# An antibody Fv against a MaoC family dehydratase

Our target is a MaoC family dehydratase from Actinomycetota.

Target sequence: MTRGRTITEADIVAFSGLTGDHHPQHTDAVWAEAGPFGGILAHGMLVLSYAVGLVPLDPERVVALRRFEDVVFKRPVRIGDTIHVDVKLARADEGRGLESWEWRILNQDDELVIRAKVEAVVRGEADPEAESEPAESEQEQPAEGEGSV

Starting Fv: VH: EVQLVQSGAEVKKPGASVKVSCKASGYTSTDGIAHWVRQAPGQGLEWIGGINTKKGKTKYRQKFQGRVTMTADTSTSTVYMELSSLRSEDTAVYYCARGDDERGHNSWDSDFDVWGQGTLVTVSS VL: DVQVTQSPSSLSASVGDRVTITCRSSQSSILPFLIDDVSWYLHKPGKAPQLLIYEASKRASGVPDRFSGSGSGTDFTLTISSLQPEDFATYYCMQDFLGQHTFGQGTKVEIK

Backbone model:
């Protein structure tokens, strides 16, 4: 579970300006109040983007986020709501350097806001002794015996 | 192995109260949402409410509001449900339920992966 | 409170039959986000309920492939592709709405 981040009006205004997403649900209080949600909402993509910033992606291990799958926006986020992220490793494929993670973005009331499956490219975790000596001797080296080549 | 273990069967008279316990074990952290569900004879499952064990926040079905109190003791990983002003209609098997450790159990949206064995409460004059 | 209605209330079937149970919500006017927040449970007398399907279509751990779920919005379906002797039980759907949980009334699947 990560630290929380409160979504402010300034965040929504900045994200609208940055992305060009000026949908009235995010920008027009009169329009938004008359709609089904009763007020201005944060962009779903703003919330997801802020979740990426909350997750501690170790620069020594995580090379890239390769895939976001099954992204579901479950609940609106309003000005003043606080989000935090719960992540769980679902699958590791060490041979391919891939990890599949379940991300659950929760609000201050522990209600689900977004769920997603996230695939990360990671550096492999090999046996340090095996990694330091013979990665190449296990690869097909011509005429290779005792590590000469 | 995650488990929920409940207190034993109770026999009560109308107007009394009953307090059922549910102890969680095998979780990485027992902080989370615990739910209570009952089934009266010949009836379906009925959600009563739940509690966030760390924060103490409760949510109750309106039908039970005013008669049910849920509490948690984090030092023993135990939640309690107390139902007061018992009626014969409150005769039921009472279950606690939570999400599992892997999929998570710290959100009100968690499913009921793990169930206690049930506690029969009989209300008779 | 949100009402959740299952159909049928009961059915008789034989081993090997395909069984279909539906679940419909009397959804609040405010929230389309409940479109896949449905789970399915199996319940036998004297035993605790067992989770079968979560998030409308995902099988819980250890649940056989013959169980499948589908649907979105207010309409959801549990399918048992080939009924087995151990599948005669009562089945419940449950919907979450803002942390309130509502079971359908149940569908009893009996031997024909």
């Amino acid at each position: 579970m990560t630290r929380g981040r409160t979504i402010t009006e300034a965040d929504i205004v900045a994200f609208s300006g940055l992305t060009g997403d000026h949908h009235p649900q995010h920008t027009d209080a009169v329009w938004a109040e008359a709609g089904p949600f009763g007020g201005i909402l944060a962009h779903g993509m703003l919330v997801l983007s802020y979740a990426v910033g909350l997750v501690p992606l170790d620069p020594e291990r995580v090379v890239a986020l390769r895939r976001f799958e099954d992204v579901v926006f479950k609940r609106p986020v309003r000005i003043g709501d606080t989000i935090h992220v719960d992540v769980k490793l679902a699958r590791a494929d060490e041979g391919r350097g891939l990890e599949s993670w379940e991300w659950r973005i929760l609000n201050q009331d522990d209600e689900l806001v977004i769920r997603a499956k996230v695939e990360a490219v990671v550096r492999g975790e090999a046996d340090p002794e095996a990694e330091s000596e013979p990665a190449e001797s296990e690869q097909e080296q011509p005429a290779e015996g005792e590590g000469s080549v | 192995e995650v488990q929920l273990v409940q207190s034993g069967a109770e026999v009560k008279k109308p107007g009394a109260s009953v307090k059922v316990s549910c102890k969680a074990s095998g979780y990485t952290s027992t902080d989370g949402i615990a739910h209570w569900v009952r089934q009266a004879p010949g009836q379906g499952l009925e959600w009563i409410g739940g509690i966030n064990t760390k924060k103490g926040k409760t949510k109750y079905r309106q039908k039970f509001q005013g008669r049910v109190t849920m509490t948690a003791d984090t030092s023993t990983s135990t939640v309690y449900m107390e139902l007061s002003s018992l009626r014969s209609e409150d005769t039921a098997v009472y279950y606690c339920a939570r999400g599992d450790d892997e999929r998570g159990h710290n959100s009100w949206d968690s499913d009921f992966d793990v169930w206690g064995q049930g506690t029969l409460v009989t209300v008779s004059s | 409170d949100v009402q959740v209605t299952q159909s049928p209330s009961s059915l008789s079937a034989s081993v090997g039959d395909r069984v279909t149970i539906t679940c419909r919500s009397s959804q609040s006017s405010i929230l389309p986000f409940l479109i896949d927040d449905v789970s399915w449970y199996l319940h036998k007398p004297g035993k605790a309920p067992q989770l079968l399907i979560y998030e409308a279509s995902k099988r819980a751990s250890g649940v056989p492939d013959r169980f499948s779920g589908s649907g979105s919005g207010t309409d959801f379906t549990l399918t048992i592709s080939s009924l087995q002797p151990e599948d005669f039980a009562t089945y419940y759907c449950m919907q979450d709405f803002l942390g309130q949980h509502t079971f359908g009334q149940g569908t009893k699947v009996e031997i024909k």

Every structure and outcome here is a computed prediction, and none has been tested by experiment.

## CDR-H3 and its surroundings

We begin with H:Asp109 to Ser, and predicted affinity falls. (H: and L: mark the heavy and light chains, target residues have no prefix, and each chain is numbered sequentially.) This CDR-H3 aspartate forms a salt bridge with target Arg75, hydrogen-bonds to the backbone of Leu112 and rests against that leucine. Serine is shorter and uncharged, so it probably cannot do all three jobs, though the modelled complex is too uncertain to tell. The starting design remains our baseline, the best so far.

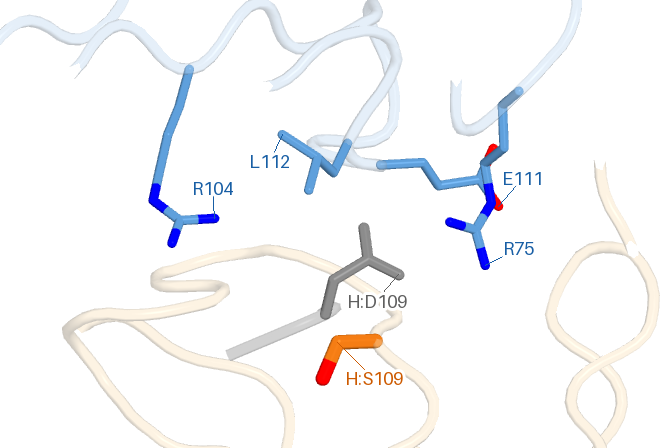
H:Asp109 to Ser near target Arg75 and Leu112, with the old side chain gray, the new one orange and target residues blue. In every panel, a dashed line is a polar contact in that particular model; the text goes by what most predictions agree on, which may be fewer bonds.

Now pair H:Asp109 to Ser with L:Gly99 to Val. Predicted affinity falls sharply. The glycine, in CDR-L3, only grazes Arg75, and this variant has no reliable pose either. The drop is larger than with serine alone, suggesting that valine adds a cost, perhaps through bulk or reduced backbone freedom.

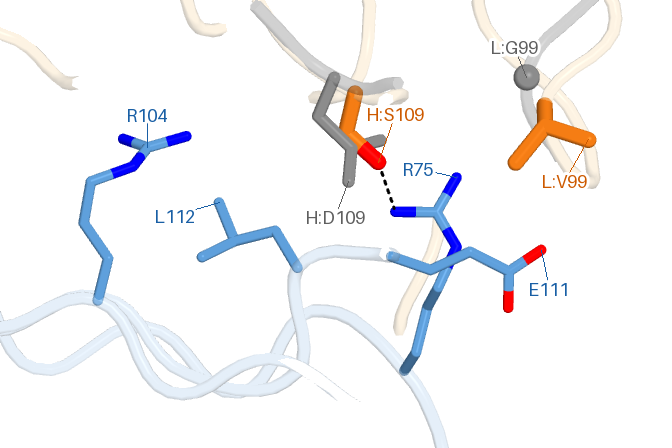
H:Asp109 to Ser and L:Gly99 to Val, with target Arg75, Glu111 and Leu112.

H:Glu102 to Tyr together with H:Asp109 to Gly is predicted to impair binding. H:Glu102 hydrogen-bonds to Lys88 through its backbone, which tyrosine could in principle also do, whereas glycine has no side chain to offer Arg75. The new contacts are uncertain, and we cannot divide the blame.

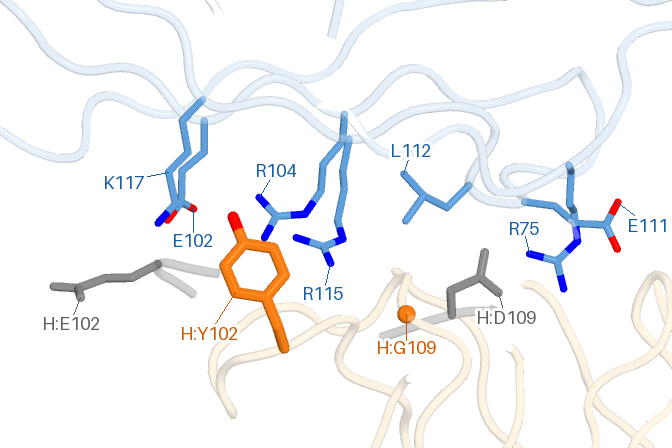
H:Glu102 to Tyr and H:Asp109 to Gly, with target Arg75, Arg104, Leu112 and Arg115.

What about H:Asp109 to Trp? It is expected to reduce affinity. Again the antibody cannot be placed with confidence, but a large ring seems no better a substitute for the carboxylate than a small side chain.

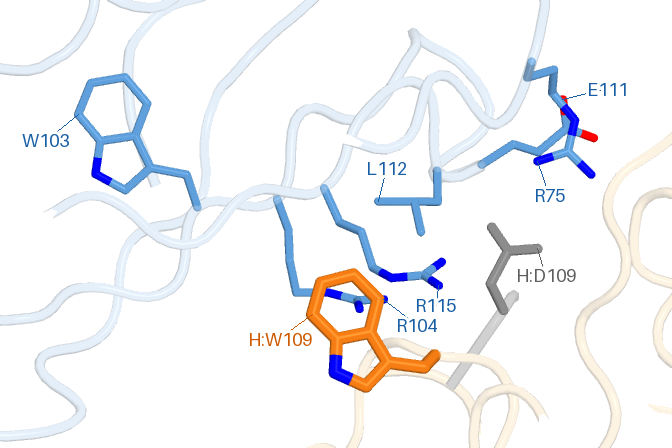
H:Asp109 to Trp, laid onto the baseline pose beside target Arg75, Arg104 and Leu112.

Two residues along, we take H:Asp111 to Pro, and predicted affinity rises. Neither side chain makes a lasting contact with the target. Elsewhere, H:Ser107 loses a hydrogen bond to the backbone of target Asp110, and L:Asp36 loses a salt bridge with Arg115, so the contacts do not explain the gain. Proline may hold the loop in a useful shape. This variant becomes the baseline.

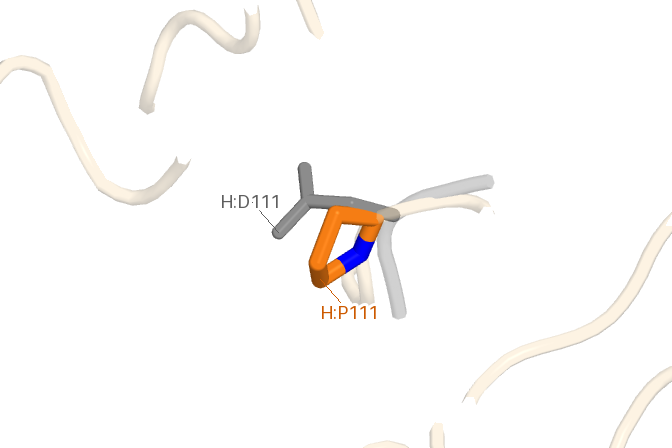
H:Asp111 to Pro, with no target residue near enough to show.

## The light-chain loops and neighbouring heavy-chain contacts

The next variant combines H:Ser110 to Asp with L:Glu55 to Trp, and is expected to enhance affinity. Where the serine had no stable partner, H:Asp110 forms a salt bridge with Arg104. In CDR-L2, the glutamate's bridges to Arg104 and Arg115 give way to a tryptophan lying against both arginines and target Glu102. Next door, L:Tyr54 gains packing and a hydrogen bond with Glu102, while H:Trp108 loses a hydrogen bond to the backbone of target Asp109.

A broad ring plausibly suits these long side chains on the target's strands, while the new aspartate takes over the pairing with Arg104. We cannot credit either mutation alone, and both join the baseline.

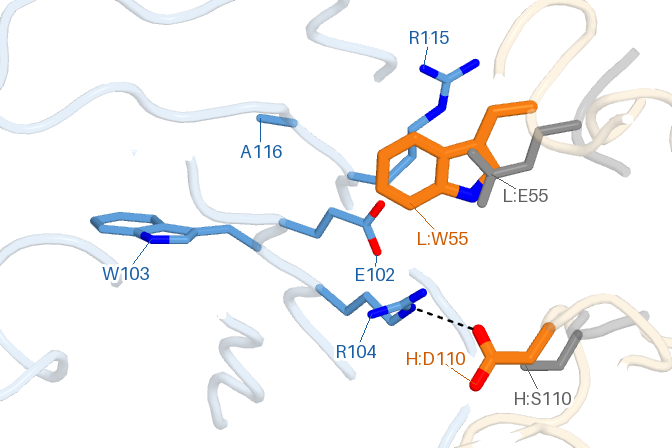
H:Ser110 to Asp and L:Glu55 to Trp, with target Glu102, Arg104 and Arg115.

With H:Asp109 to Asn and L:Leu34 to Phe, predicted binding is reduced. Asparagine keeps both the hydrogen bond and the packing at Leu112, but loses the salt bridge to Arg75. That points to the charge as important, although there is a second change: in CDR-L1, leucine brushed Lys74, Arg75 and Pro76, and phenylalanine finds no consistent contact.

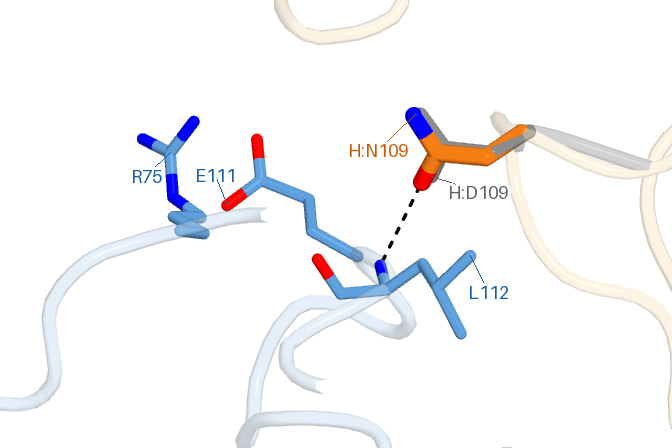
H:Asp109 to Asn, with target Arg75, Glu111 and Leu112.

H:Asn52 to Tyr plus L:Trp55 to Asp is predicted to impair binding. In CDR-H2, a hydrogen bond to target Asp110 becomes simple packing. L:Asp55 forms a salt bridge with Arg115 but no longer covers Glu102 or Arg104. L:Tyr54 also lets go of Glu102, H:Ser107 leaves Leu106, and L:Lys58 ends up near the similarly charged Arg115. One new bridge apparently cannot repay all that.

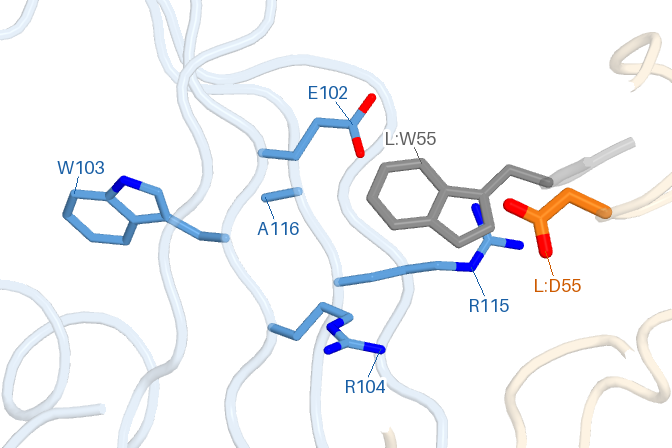
L:Trp55 to Asp, facing target Glu102, Arg104 and Arg115.

Take L:Trp55 to Glu with L:Leu98 to Asp, and predicted binding is essentially unchanged. Glutamate pairs with Arg115, but the ring's wider coverage goes, along with the contacts of L:Tyr54 to Glu102 and H:Ser107 to Leu106. In CDR-L3, L:Asp98 trades packing against Arg75 for a salt bridge, while sitting near the negative Glu111. H:Asp109 gains a bridge to Lys74, and L:Phe33 settles against Lys74 and Arg75. Gains and losses may cancel, and we keep the existing baseline.

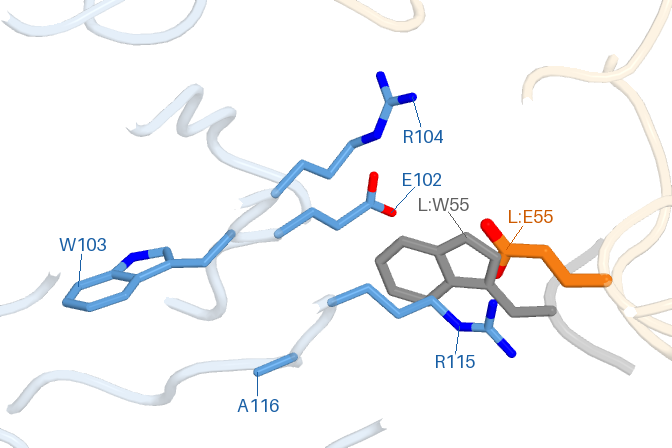
L:Trp55 to Glu, beside target Glu102, Arg104 and Arg115.

L:Lys58 to Gln, again with L:Leu98 to Asp, is predicted to improve binding. The CDR-L2 lysine hardly reached target Lys117, whereas neutral glutamine lies against it, perhaps because there is no repulsion to overcome. L:Asp98 gives up the packing on Arg75 and sits near Glu111, this time without a salt bridge, so its contacts show no obvious benefit. Glutamine offers the easier explanation, but it is never tested alone. We carry both mutations forward.

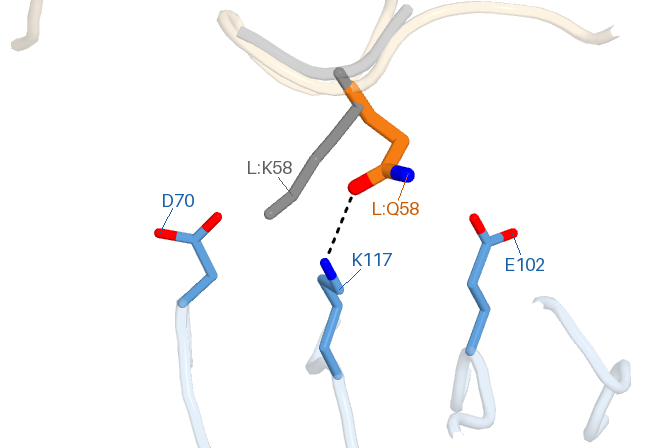
L:Lys58 to Gln, with target Asp70, Glu102 and Lys117.

## Around L:Tyr54 and L:Trp55

When we make L:Leu34 to Asp and L:Tyr54 to His, predicted affinity falls. The aspartate turns a glancing contact with Lys74 into a salt bridge. Histidine, at a framework position, keeps the hydrogen bond to Glu102 but loses tyrosine's packing. New hydrogen bonds link L:Ile35 to Lys74 and L:Ser57 to Lys117, while the one from H:His105 to Asp86 disappears. The lost contacts may simply be worth more than the added polar ones, which must compete with water.

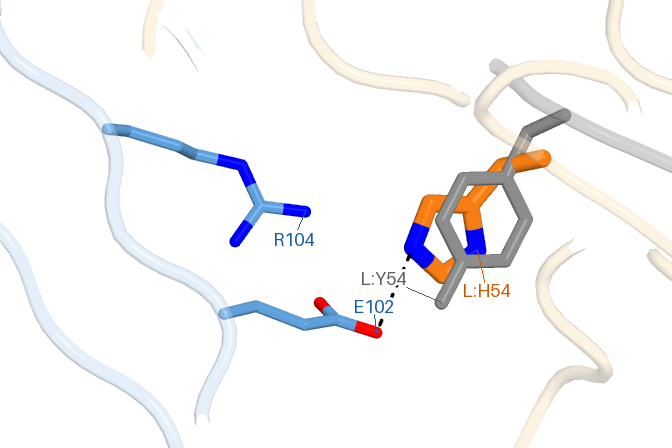
L:Tyr54 to His, with target Glu102 and Arg104.

Combining L:Leu31 to Phe with L:Trp55 to Asn is expected to reduce affinity. The CDR-L1 leucine sits against Phe37, a contact that phenylalanine fails to hold. Asparagine still touches Arg115, but loses Glu102, Arg104 and the backbone hydrogen bond that L:Trp55 makes to Arg115 in this baseline. L:Tyr54 and L:Gln58 lose their partners too. H:Lys57 gains a bridge to target Asp109 and H:His105 a backbone hydrogen bond to Arg104, apparently too little to offset thinner packing at two sites.

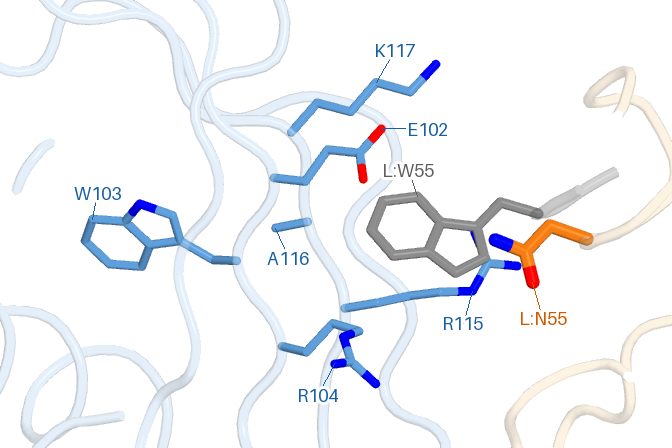
L:Trp55 to Asn, with target Glu102, Arg104, Arg115 and Lys117.

## The target's acidic loop and basic patch

Back in CDR-H3, we change H:Ser107 to Arg, and predicted binding is reduced. Arginine keeps the contact with Leu106 and adds packing and a salt bridge with target Asp110, while H:Lys57 gains a bridge to target Asp109. But hydrogen bonds break around it: H:Trp108 to target Asp110, backbone to backbone; H:Lys55 to the Gln108 backbone; and H:His105 to Asp86. The charge suits this acidic loop, but the bulk probably disturbs the fit.

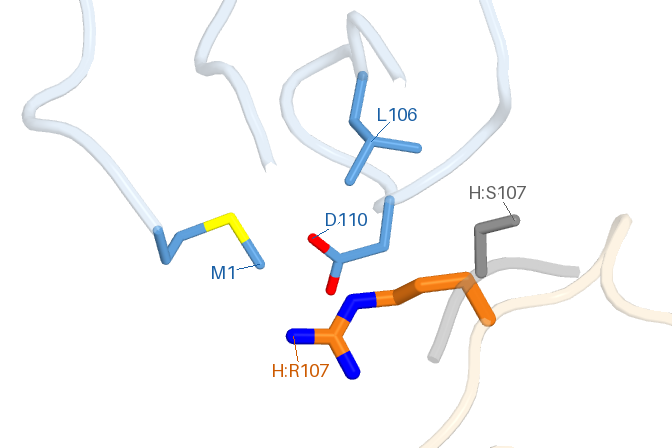
H:Ser107 to Arg, with target Met1, Leu106 and Asp110.

For L:Trp55 to Glu with L:Asp98 to Asn, predicted affinity falls. Glutamate bridges to Lys74 and Arg115 in place of tryptophan's packing and backbone hydrogen bond. Asparagine removes the like-charge pairing with Glu111 and hydrogen-bonds to Arg75. The whole pose shifts, however, and heavy-chain contacts rearrange, with H:Lys59 losing its bridge to Glu111 and H:Lys57 gaining one to target Asp109. We cannot single out a cause.

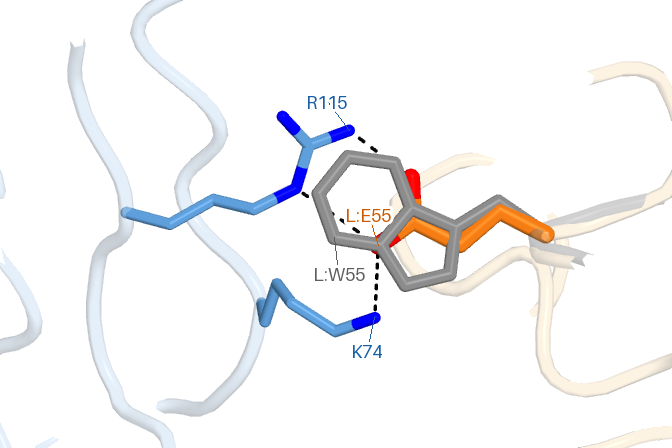
L:Trp55 to Glu near target Lys74 and Arg115, with the baseline laid onto the new pose.

H:Asp109 to Tyr alongside L:Trp55 to Gln is predicted to impair binding severely. The variant removes both the carboxylate that engages Arg75 and Leu112 and the ring that spans Glu102, Arg104 and Arg115. No dependable pose emerges, plausibly because two anchors go at once.

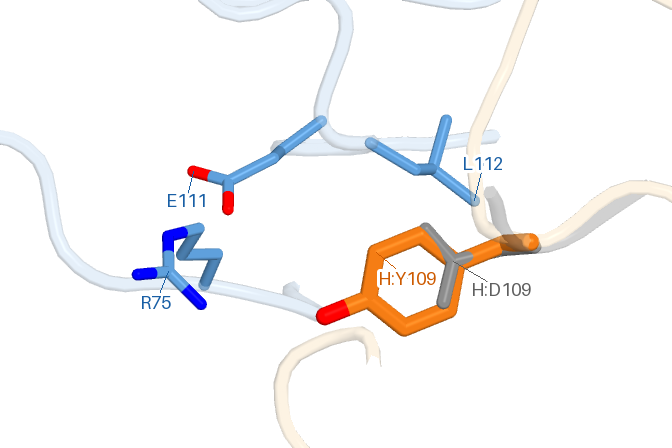
H:Asp109 to Tyr, with target Arg75, Glu111 and Leu112.

## The whole interface

The best design carries H:Ser110 to Asp, H:Asp111 to Pro, L:Glu55 to Trp, L:Lys58 to Gln and L:Leu98 to Asp. Its predicted binding is greatly improved over the start, and its interface is modelled with confidence.

Final Fv: VH: EVQLVQSGAEVKKPGASVKVSCKASGYTSTDGIAHWVRQAPGQGLEWIGGINTKKGKTKYRQKFQGRVTMTADTSTSTVYMELSSLRSEDTAVYYCARGDDERGHNSWDDPFDVWGQGTLVTVSS VL: DVQVTQSPSSLSASVGDRVTITCRSSQSSILPFLIDDVSWYLHKPGKAPQLLIYWASQRASGVPDRFSGSGSGTDFTLTISSLQPEDFATYYCMQDFDGQHTFGQGTKVEIK

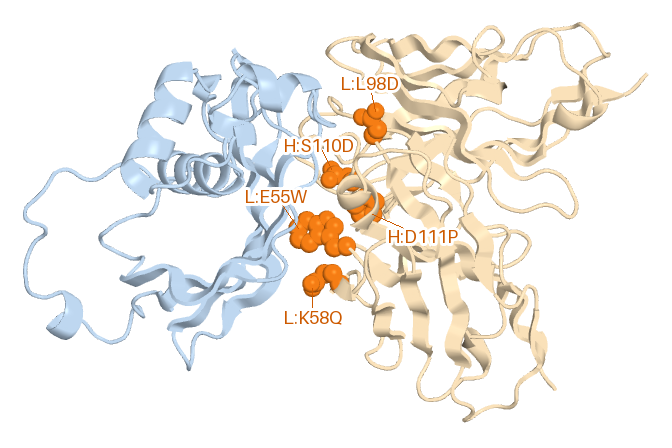
The final complex, with the target pale blue, the antibody pale orange and the mutated side chains as orange spheres.

So what does this target want? The predictions favor carboxylates facing its basic residues, most clearly H:Asp109 at Arg75 and Leu112, and also H:Asp110 at Arg104. They favor proline at H:111, aromatic side chains at L:54 and L:55 over Glu102, Arg104 and Arg115, and a neutral L:58 beside Lys117. Several of these preferences rest on paired mutations.

Around that core, the modelled interface uses hydrophobic L:Leu31 and L:Phe33 at Phe37, and acidic L:Asp37 and L:Asp96 at Lys74. H:Asn52, H:Lys55, H:Lys59 and H:Trp108 hold the acidic loop, with a small serine alongside at H:107.

The predictions argue against replacing H:Asp109, putting arginine at H:107, or trading aromatic packing for smaller polar side chains, which at best breaks even. Even on this highly charged surface, an extra salt bridge is not expected to help if it costs the packing and hydrogen bonds around it.